The starting design was a 93-residue minibinder that laid a four-stranded sheet and a loop against its target, a HicB-like antitoxin domain-containing protein from Hyphomicrobiales.

Target sequence: MNYAIALIHEENGSFGISFPDFPGCISTASTIDEVIAKGGQALALHVEGMMEDGKTLPHLRGVRELRADPEMADWFEDATVAAIGVDLPKRVVRINISIDQGLLERIDRTAKALGQSRSAFLADAAKLHIADN

Starting design: SPLDLEKIEEIVEKVLGEKILEKAKSVTLTRKKTEEGERALLSFFLFGGKQLAIHIFNDEPTSVDLQDKKGKRDEKKEKKLFKALNEYLEKNR

The predicted pose of the binder on its target:
């Protein structure tokens, strides 16, 4: 469905995979099969974390667009290019709401106690209410 | 928590250099609970274009992955950082 471009580099029998649209999302391994599998897992976890934090996903650039970026020139040198499949949840929409301050404080305390963001707490509560009716 | 972000950042600077985080563009922490346990991923875009990922399972590091600005793996520094993280855990259990 969605594919992120990855760059794979080899040196001295070792491999690295990086995702230009996800700075810091990398993996390394001793074989190309391992680095691709590990990289895909790292990307999926990274995207899930961004979604849970309410962050906007970056624009997924294609190979042509990335090659045109002068900041990527060094990264494409000696790189094997791969397209790595990633599951993206439904597009997150930013909304503004008005809510009682006291209720919001209770929401934030409860969300923190449950290990959830404010957005995740509110979405879960809404899902439960929707399902019950 | 034995491996919180602030402690991990301190260990990263000790191993990779005091100023490696000074102009870091991003640090992302991601956690996911599964039936087998909790997975976490720390993703760093570091000074000089280096990139670092630390994989954690149930509060224990499982791998340290480090690429330089040209995408090349730095296995020596990976092993050094992995050792430092585990030594910290042993002292603080």
């Amino acid at each position: 469905m969605n594919y992120a471009i990855a760059l794979i580099h080899e040196e001295n029998g070792s491999f690295g995979i990086s995702f230009p649209d996800f700075p810091g999302c990398i993996s390394t391994a001793s074989t190309i099969d391992e680095v691709i599998a590990k990289g895909g897992q790292a990307l999926a976890l990274h995207v899930e974390g961004m979604m849970e934090d309410g962050k906007t996903l970056p624009h997924l650039r294609g190979v042509r667009e990335l090659r045109a970026d002068p900041e990527m020139a060094d990264w494409f040198e000696d790189a094997t290019v791969a397209a790595i499949g990633v599951d993206l949840p439904k597009r997150v929409v930013r909304i503004n709401i008005s809510i009682d301050q006291g209720l919001l404080e209770r929401i934030d305390r409860t969300a923190k106690a449950l290990g959830q963001s404010r957005s995740a707490f509110l979405a879960d509560a809404a899902k439960l209410h929707i399902a019950d009716n | 928590s034995p491996l919180d972000l602030e402690k991990i950042e301190e260990i990263v600077e000790k191993v990779l250099g005091e100023k490696i985080l000074e102009k870091a563009k991003s640090v992302t922490l991601t956690r996911k609970k599964t039936e087998e346990g909790e997975r976490a991923l720390l993703s760093f875009f570091l000074f000089g274009g280096k990139q670092l990922a630390i994989h954690i399972f149930n509060d224990e590091p499982t791998s340290v992955d480090l690429q330089d600005k040209k995408g090349k793996r730095d296995e020596k520094k990976e092993k050094k950082l992995f050792k430092a993280l585990n030594e910290y855990l042993e002292k603080n259990r």

The binder's first two strands met the target helix carrying A42, L45, H46 and E48. Its third strand lay over the target's G24 and I26, while its fourth strand and the following loop reached target K38, T28, S14 and E11. All structures and outcomes here were computed rather than measured, so every statement about binding is a prediction from a modeled interface.

Each trial made one swap in the binder and was compared with the reference, meaning the best design up to that point.

The first trial was Q51→F, in the third strand. The glutamine had hydrogen-bonded to the backbone of target G24 and rested against G24, I26 and W75. Predicted binding was far weaker. The model could no longer place the binder with confidence, so there were no new contacts to read. Phenylalanine is bulkier and cannot make that hydrogen bond, and either difference may have mattered.

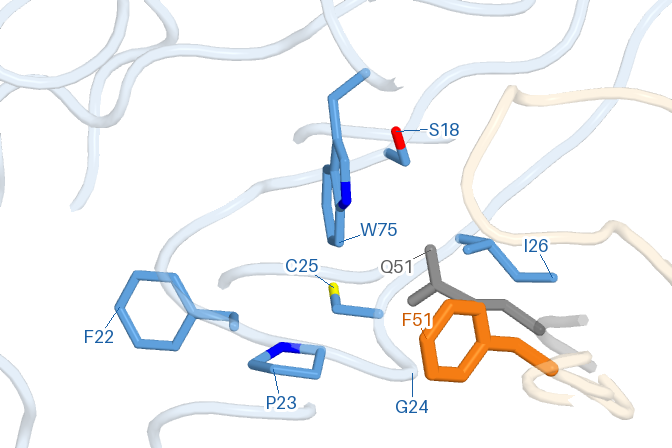
Q51→F near target G24, I26 and W75, with the old side chain in gray, the new one in orange and target residues in blue. Only one of the repeated predictions is pictured each time, with dashes for its possible hydrogen bonds; the description keeps to bonds found in a majority of the models.

S63→Q changed a fourth-strand serine that hydrogen-bonded to target K38. The predicted effect was strongly negative, and this complex also lacked a reliable arrangement. Glutamine can accept a hydrogen bond from lysine too, but its longer reach probably suited the spacing poorly.

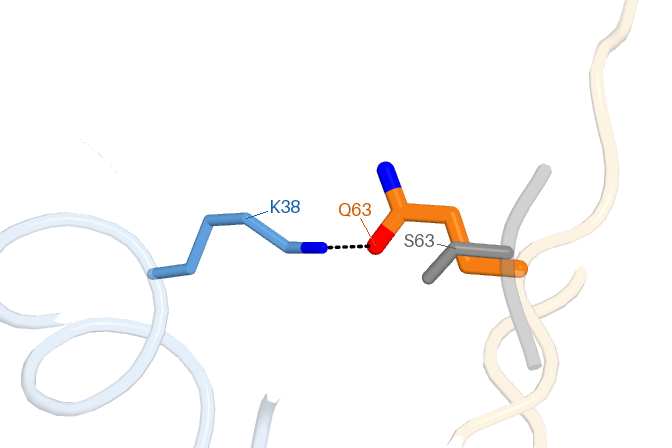
S63→Q beside target K38.

In the binder's loop, R73→K replaced an arginine that hydrogen-bonded to target S14, T28 and the backbone of A29. Computed binding went down. The lysine held on to target T28, and its backbone bonded to E11, but the links to S14 and A29 were gone. The charge was unchanged, which suggests that arginine's broad, branched tip was useful for bridging several partners.

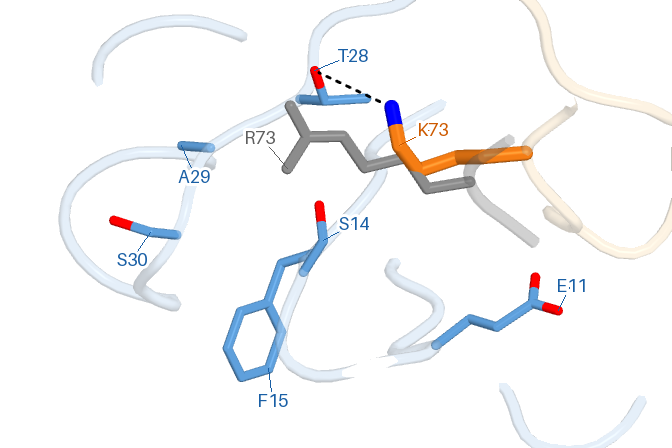
R73→K among target E11, S14, T28 and A29.

T30→A trimmed a first-strand threonine lying against target L45 and G49. The swap was predicted to be helpful, and it became part of the reference. Alanine still touched L45 but no longer G49, while binder S43 gained a hydrogen bond to the backbone of target G24. A smaller, nonpolar side chain may have let the sheet settle more comfortably against the helix.

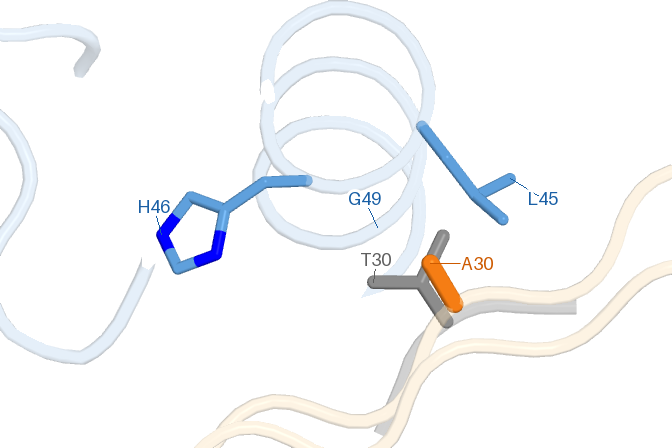
T30→A facing target L45, H46 and G49.

Next door, L29→Y altered a leucine that only grazed target G49 and D53. Predicted binding was weaker. Tyrosine was just as remote from the target, so direct contacts did not explain the result. Farther away, binder R73 lost its hold on target A29.

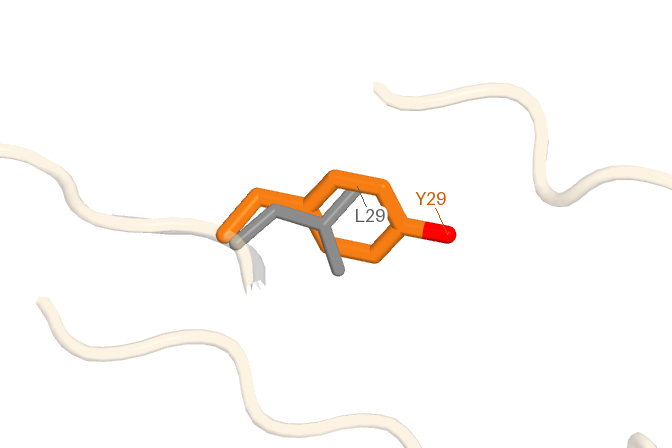
L29→Y, with no target residue close enough to be drawn.

L41→N was made in the second strand, where the leucine nestled against target A42 and L45. Computed binding fell sharply. Asparagine reached L45 but not A42, and binder S63 and D65 both let go of target K38. A polar amide was probably a poor cover for this greasy patch of helix.

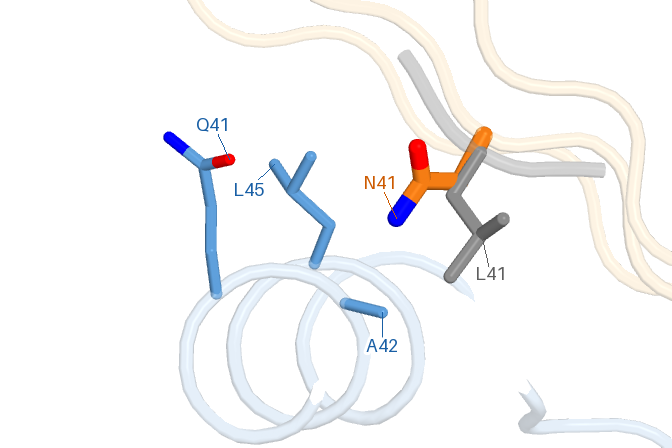
L41→N near target Q41, A42 and L45, with the old binder laid onto the new pose.

D65→T involved a fourth-strand aspartate that hydrogen-bonded to the side chain and backbone of target T28, touched S27 and formed a salt bridge with K38. The predicted effect was negative. Threonine leaned on target I26 and T28 but made none of those polar links. The site appeared to favor a carboxylate, which can accept hydrogen bonds through both oxygens.

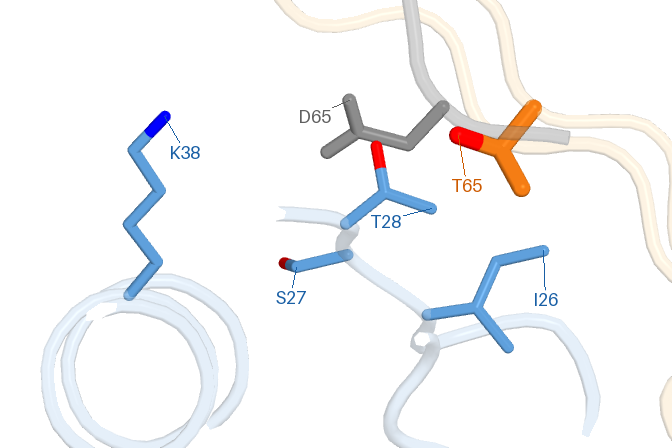
D65→T alongside target I26, S27, T28 and K38.

In the binder's second helix, E78→F replaced a glutamate that hydrogen-bonded to target T28. This was predicted to be harmful. The ring found no lasting partner, and binder D65 lost its bonds to target K38 and the T28 backbone. The glutamate may have helped steady the polar network around that threonine.

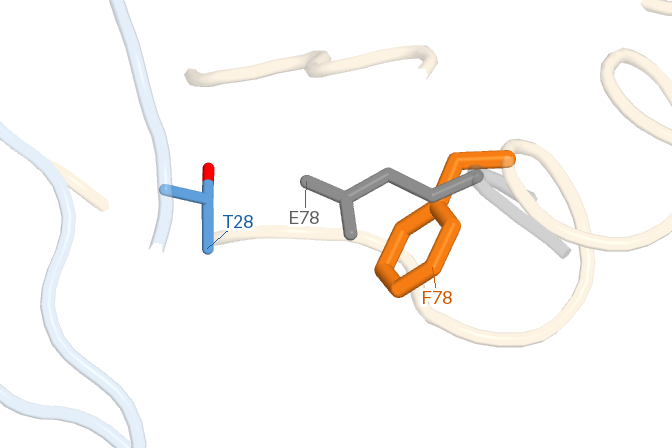
E78→F near target T28.

R73→Q returned to the loop arginine and its contacts with target S14, T28 and A29. Predicted binding was much weaker. Glutamine bonded to S14 and touched T28, but it no longer hydrogen-bonded to T28 or A29. Binder D65 and E78 also each lost a bond to target T28. Being shorter and uncharged, glutamine probably could not hold this cluster together.

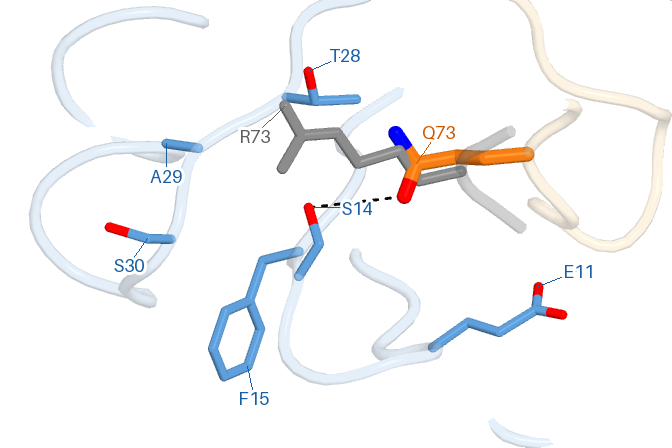
R73→Q among target S14, T28 and A29.

E75→D shortened a second-helix glutamate that merely brushed target S14. Computed binding dropped a long way. Aspartate made no steady contact with the target, and nearby binder R73 lost target A29. So faint an original contact hardly explained the size of the drop, although the glutamate might have helped position the loop.

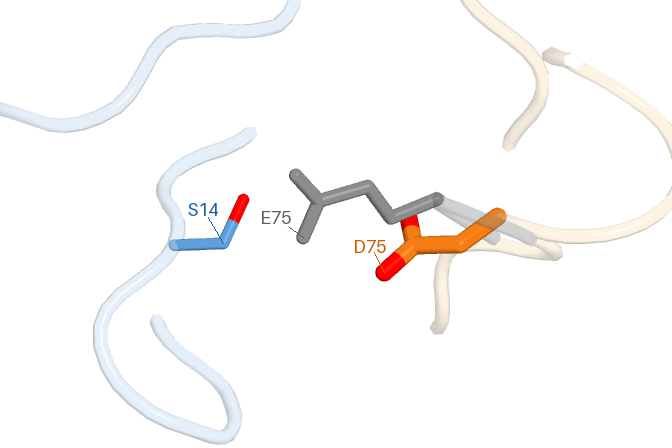
E75→D near target S14.

K32→H changed a first-strand lysine that formed a salt bridge with target E48. The swap was predicted to be very harmful. Histidine still touched E48 and hydrogen-bonded to it, but the salt bridge was lost. Since histidine is mostly uncharged at neutral pH, the likely lesson was that this acidic spot preferred a full positive charge.

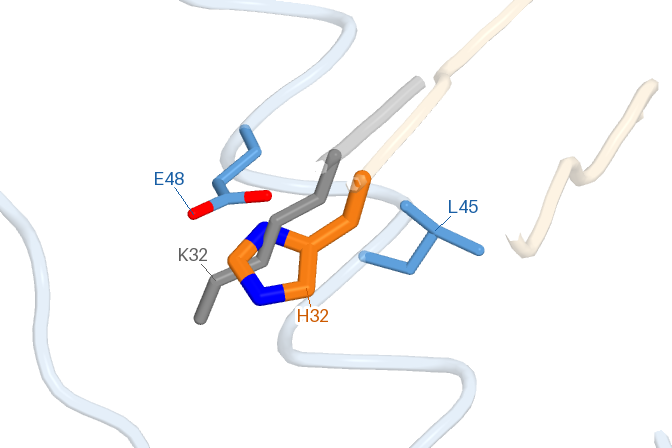
K32→H beside target L45 and E48.

E78→D revisited the glutamate bonded to target T28, this time keeping its charge. Predicted binding went down. Like phenylalanine, aspartate made no persistent contact, and binder D65 again lost its bonds to target K38 and the T28 backbone. Negative charge alone was apparently insufficient without glutamate's reach.

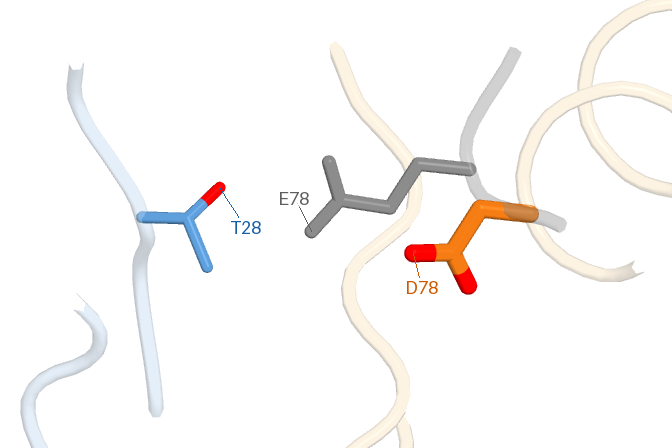
E78→D near target T28.

R73→K was then tried on the reference carrying A30, where the arginine still engaged target S14, T28 and A29. The predicted effect was negative again. As before, lysine kept target T28 and made a backbone bond to E11 while giving up S14 and A29. The repeat supported the idea that arginine's shape mattered along with its charge.

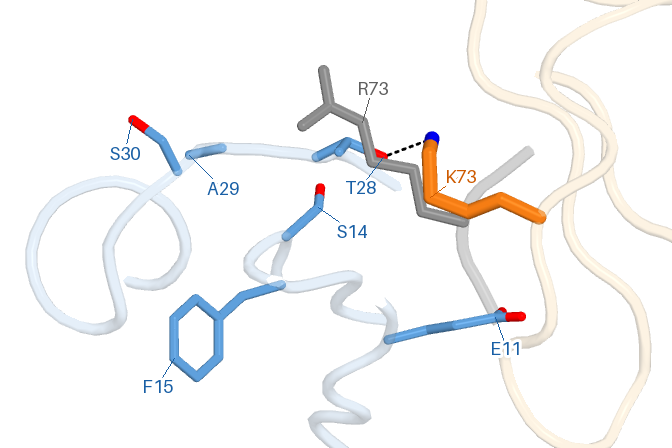
R73→K near target E11, S14, T28 and A29.

Q51→I put a branched hydrocarbon in place of the glutamine that bonded to the target's G24 backbone and touched I26 and W75. Computed binding went down steeply. Isoleucine remained in contact with G24, I26 and W75, but it could not form the hydrogen bond. Filling the space was seemingly not enough: a backbone group covered by the binder tends to need a polar partner.

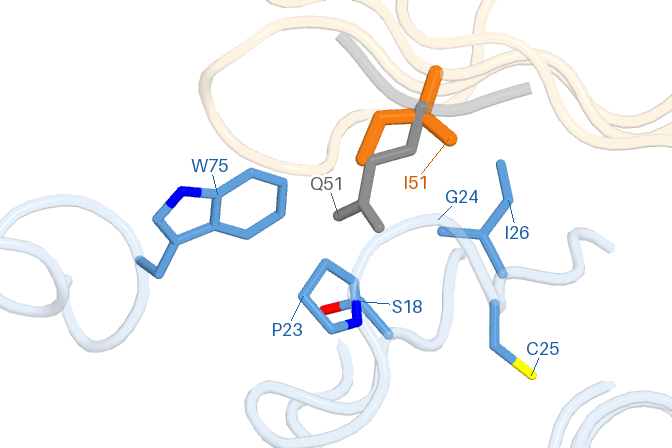
Q51→I near target G24, I26 and W75.

Q67→R lengthened a fourth-strand residue that sat against target G16 and I26. Predicted binding was stronger, and the swap joined A30 in the reference. Arginine kept I26, added contact with target W75 and formed a salt bridge with E11. Its long stem and charged tip plausibly suited a site with nonpolar and acidic parts. Elsewhere, binder T28 gained contacts with target M50 and K55, while binder D65 lost its salt bridge to K38, so the benefit may not have been purely local.

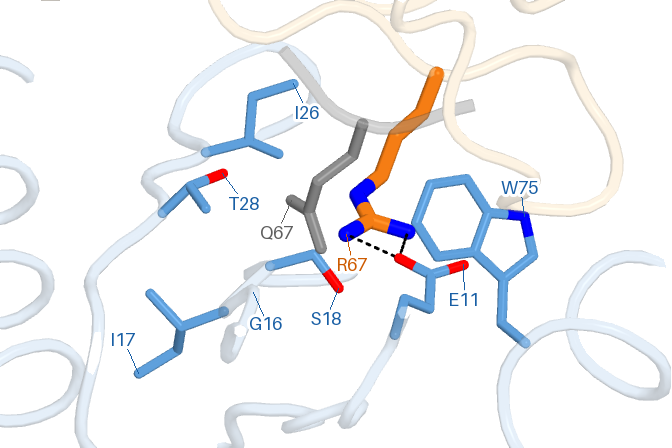
Q67→R among target E11, G16, I26 and W75.

S63→Q was repeated on this updated reference, in which the serine still hydrogen-bonded to target K38. Once more, predicted binding was far weaker. This time the complex could be read, and it showed glutamine only skimming K38. Binder T28 also lost contact with target G49 and M50. The longer side chain may have nudged the sheet out of position.

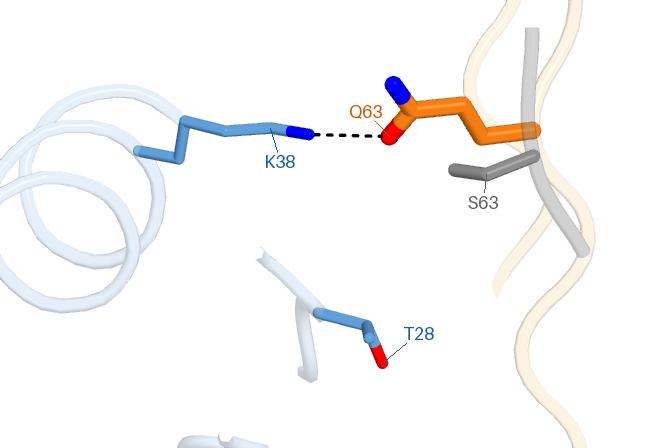
S63→Q near target T28 and K38.

E75→R reversed the charge of a glutamate that now hydrogen-bonded to target N12. The predicted effect was large and negative. Arginine came only loosely near target E11, N12 and S14, and binder R67 lost its salt bridge to E11. An extra positive charge near the binder's other arginines could have been disruptive. Given the aspartate result, both length and charge seemed to matter here.

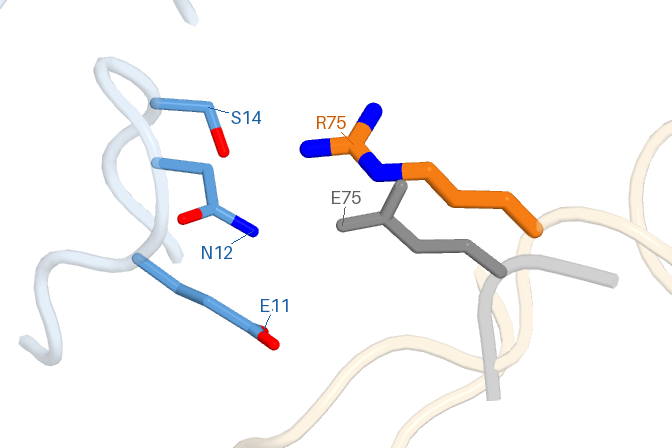
E75→R near target E11, N12 and S14.

L29→S shrank the leucine lying at the fringe of target G49 and D53. It was predicted to be harmless, with binding about the same, and the reference kept its leucine. Serine was equally peripheral, consistent with a position that contributed little directly. Binder R67 traded target E11 and W75 for a hydrogen bond to target T28, a caution against giving its salt bridge all the credit for the earlier gain.

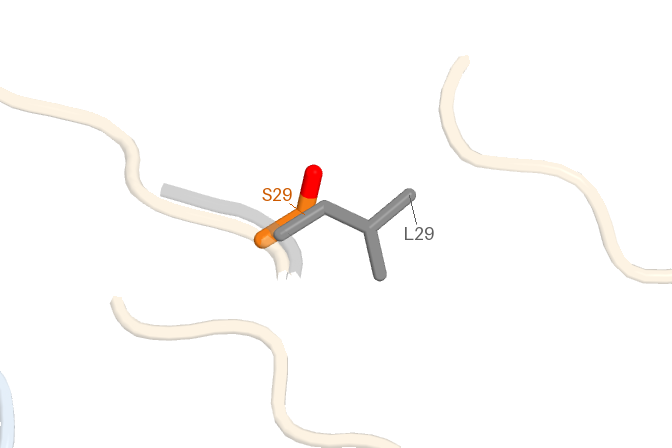
L29→S, with no target residue near enough to appear.

Q51→Y replaced the glutamine that by now touched target P23, G24, I26 and W75 and still bonded to the G24 backbone. Computed binding fell heavily. As with phenylalanine, no dependable placement of the binder emerged. Tyrosine has a hydroxyl, but at the far end of a rigid ring it probably could not stand in for glutamine's amide.

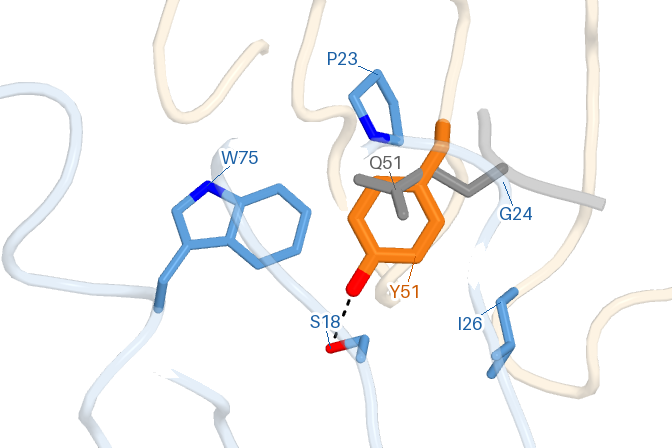
Q51→Y near target P23, G24, I26 and W75.

The best design overall carried T30→A and Q67→R. Its predicted binding was far stronger than that of the starting design, and its interface was modeled with confidence.

Final design: SPLDLEKIEEIVEKVLGEKILEKAKSVTLARKKTEEGERALLSFFLFGGKQLAIHIFNDEPTSVDLRDKKGKRDEKKEKKLFKALNEYLEKNR

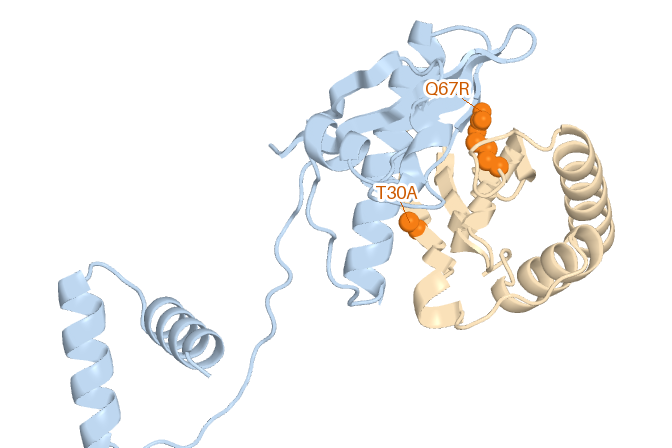
The whole final complex, with the target in pale blue, the binder in pale orange and the side chains that differ from the start as orange spheres.

Along the target's helix, the predictions favored a small alanine at binder position 30 against L45, a hydrophobic leucine at 41 over A42 and L45, and a positively charged lysine at 32 opposite E48. Over the target's G24 and I26, they favored glutamine at binder position 51, which combined close contact with a backbone hydrogen bond.

The polar side of the interface called for side chains of the proper reach. The predictions preferred a short serine at binder position 63 for target K38, and aspartate at 65 for target T28. They favored arginine at 67, spanning target I26, W75 and E11, and another at 73 for target S14 and T28. Full-length glutamates did best at 75, near target N12, and at 78, although the latter's bond to target T28 was not seen in the final model.

The predictions argued against aromatic or purely greasy replacements at binder position 51, a polar amide at 41, a longer side chain at 63 and tyrosine at 29. They also discouraged removing the charge at 32, 65, 73 or 78, or reversing it at 75. Even lysine for arginine at 73 and aspartate for glutamate at 75 or 78 weakened predicted binding, so on this polar surface the models favored matching a side chain's length and shape as carefully as its charge.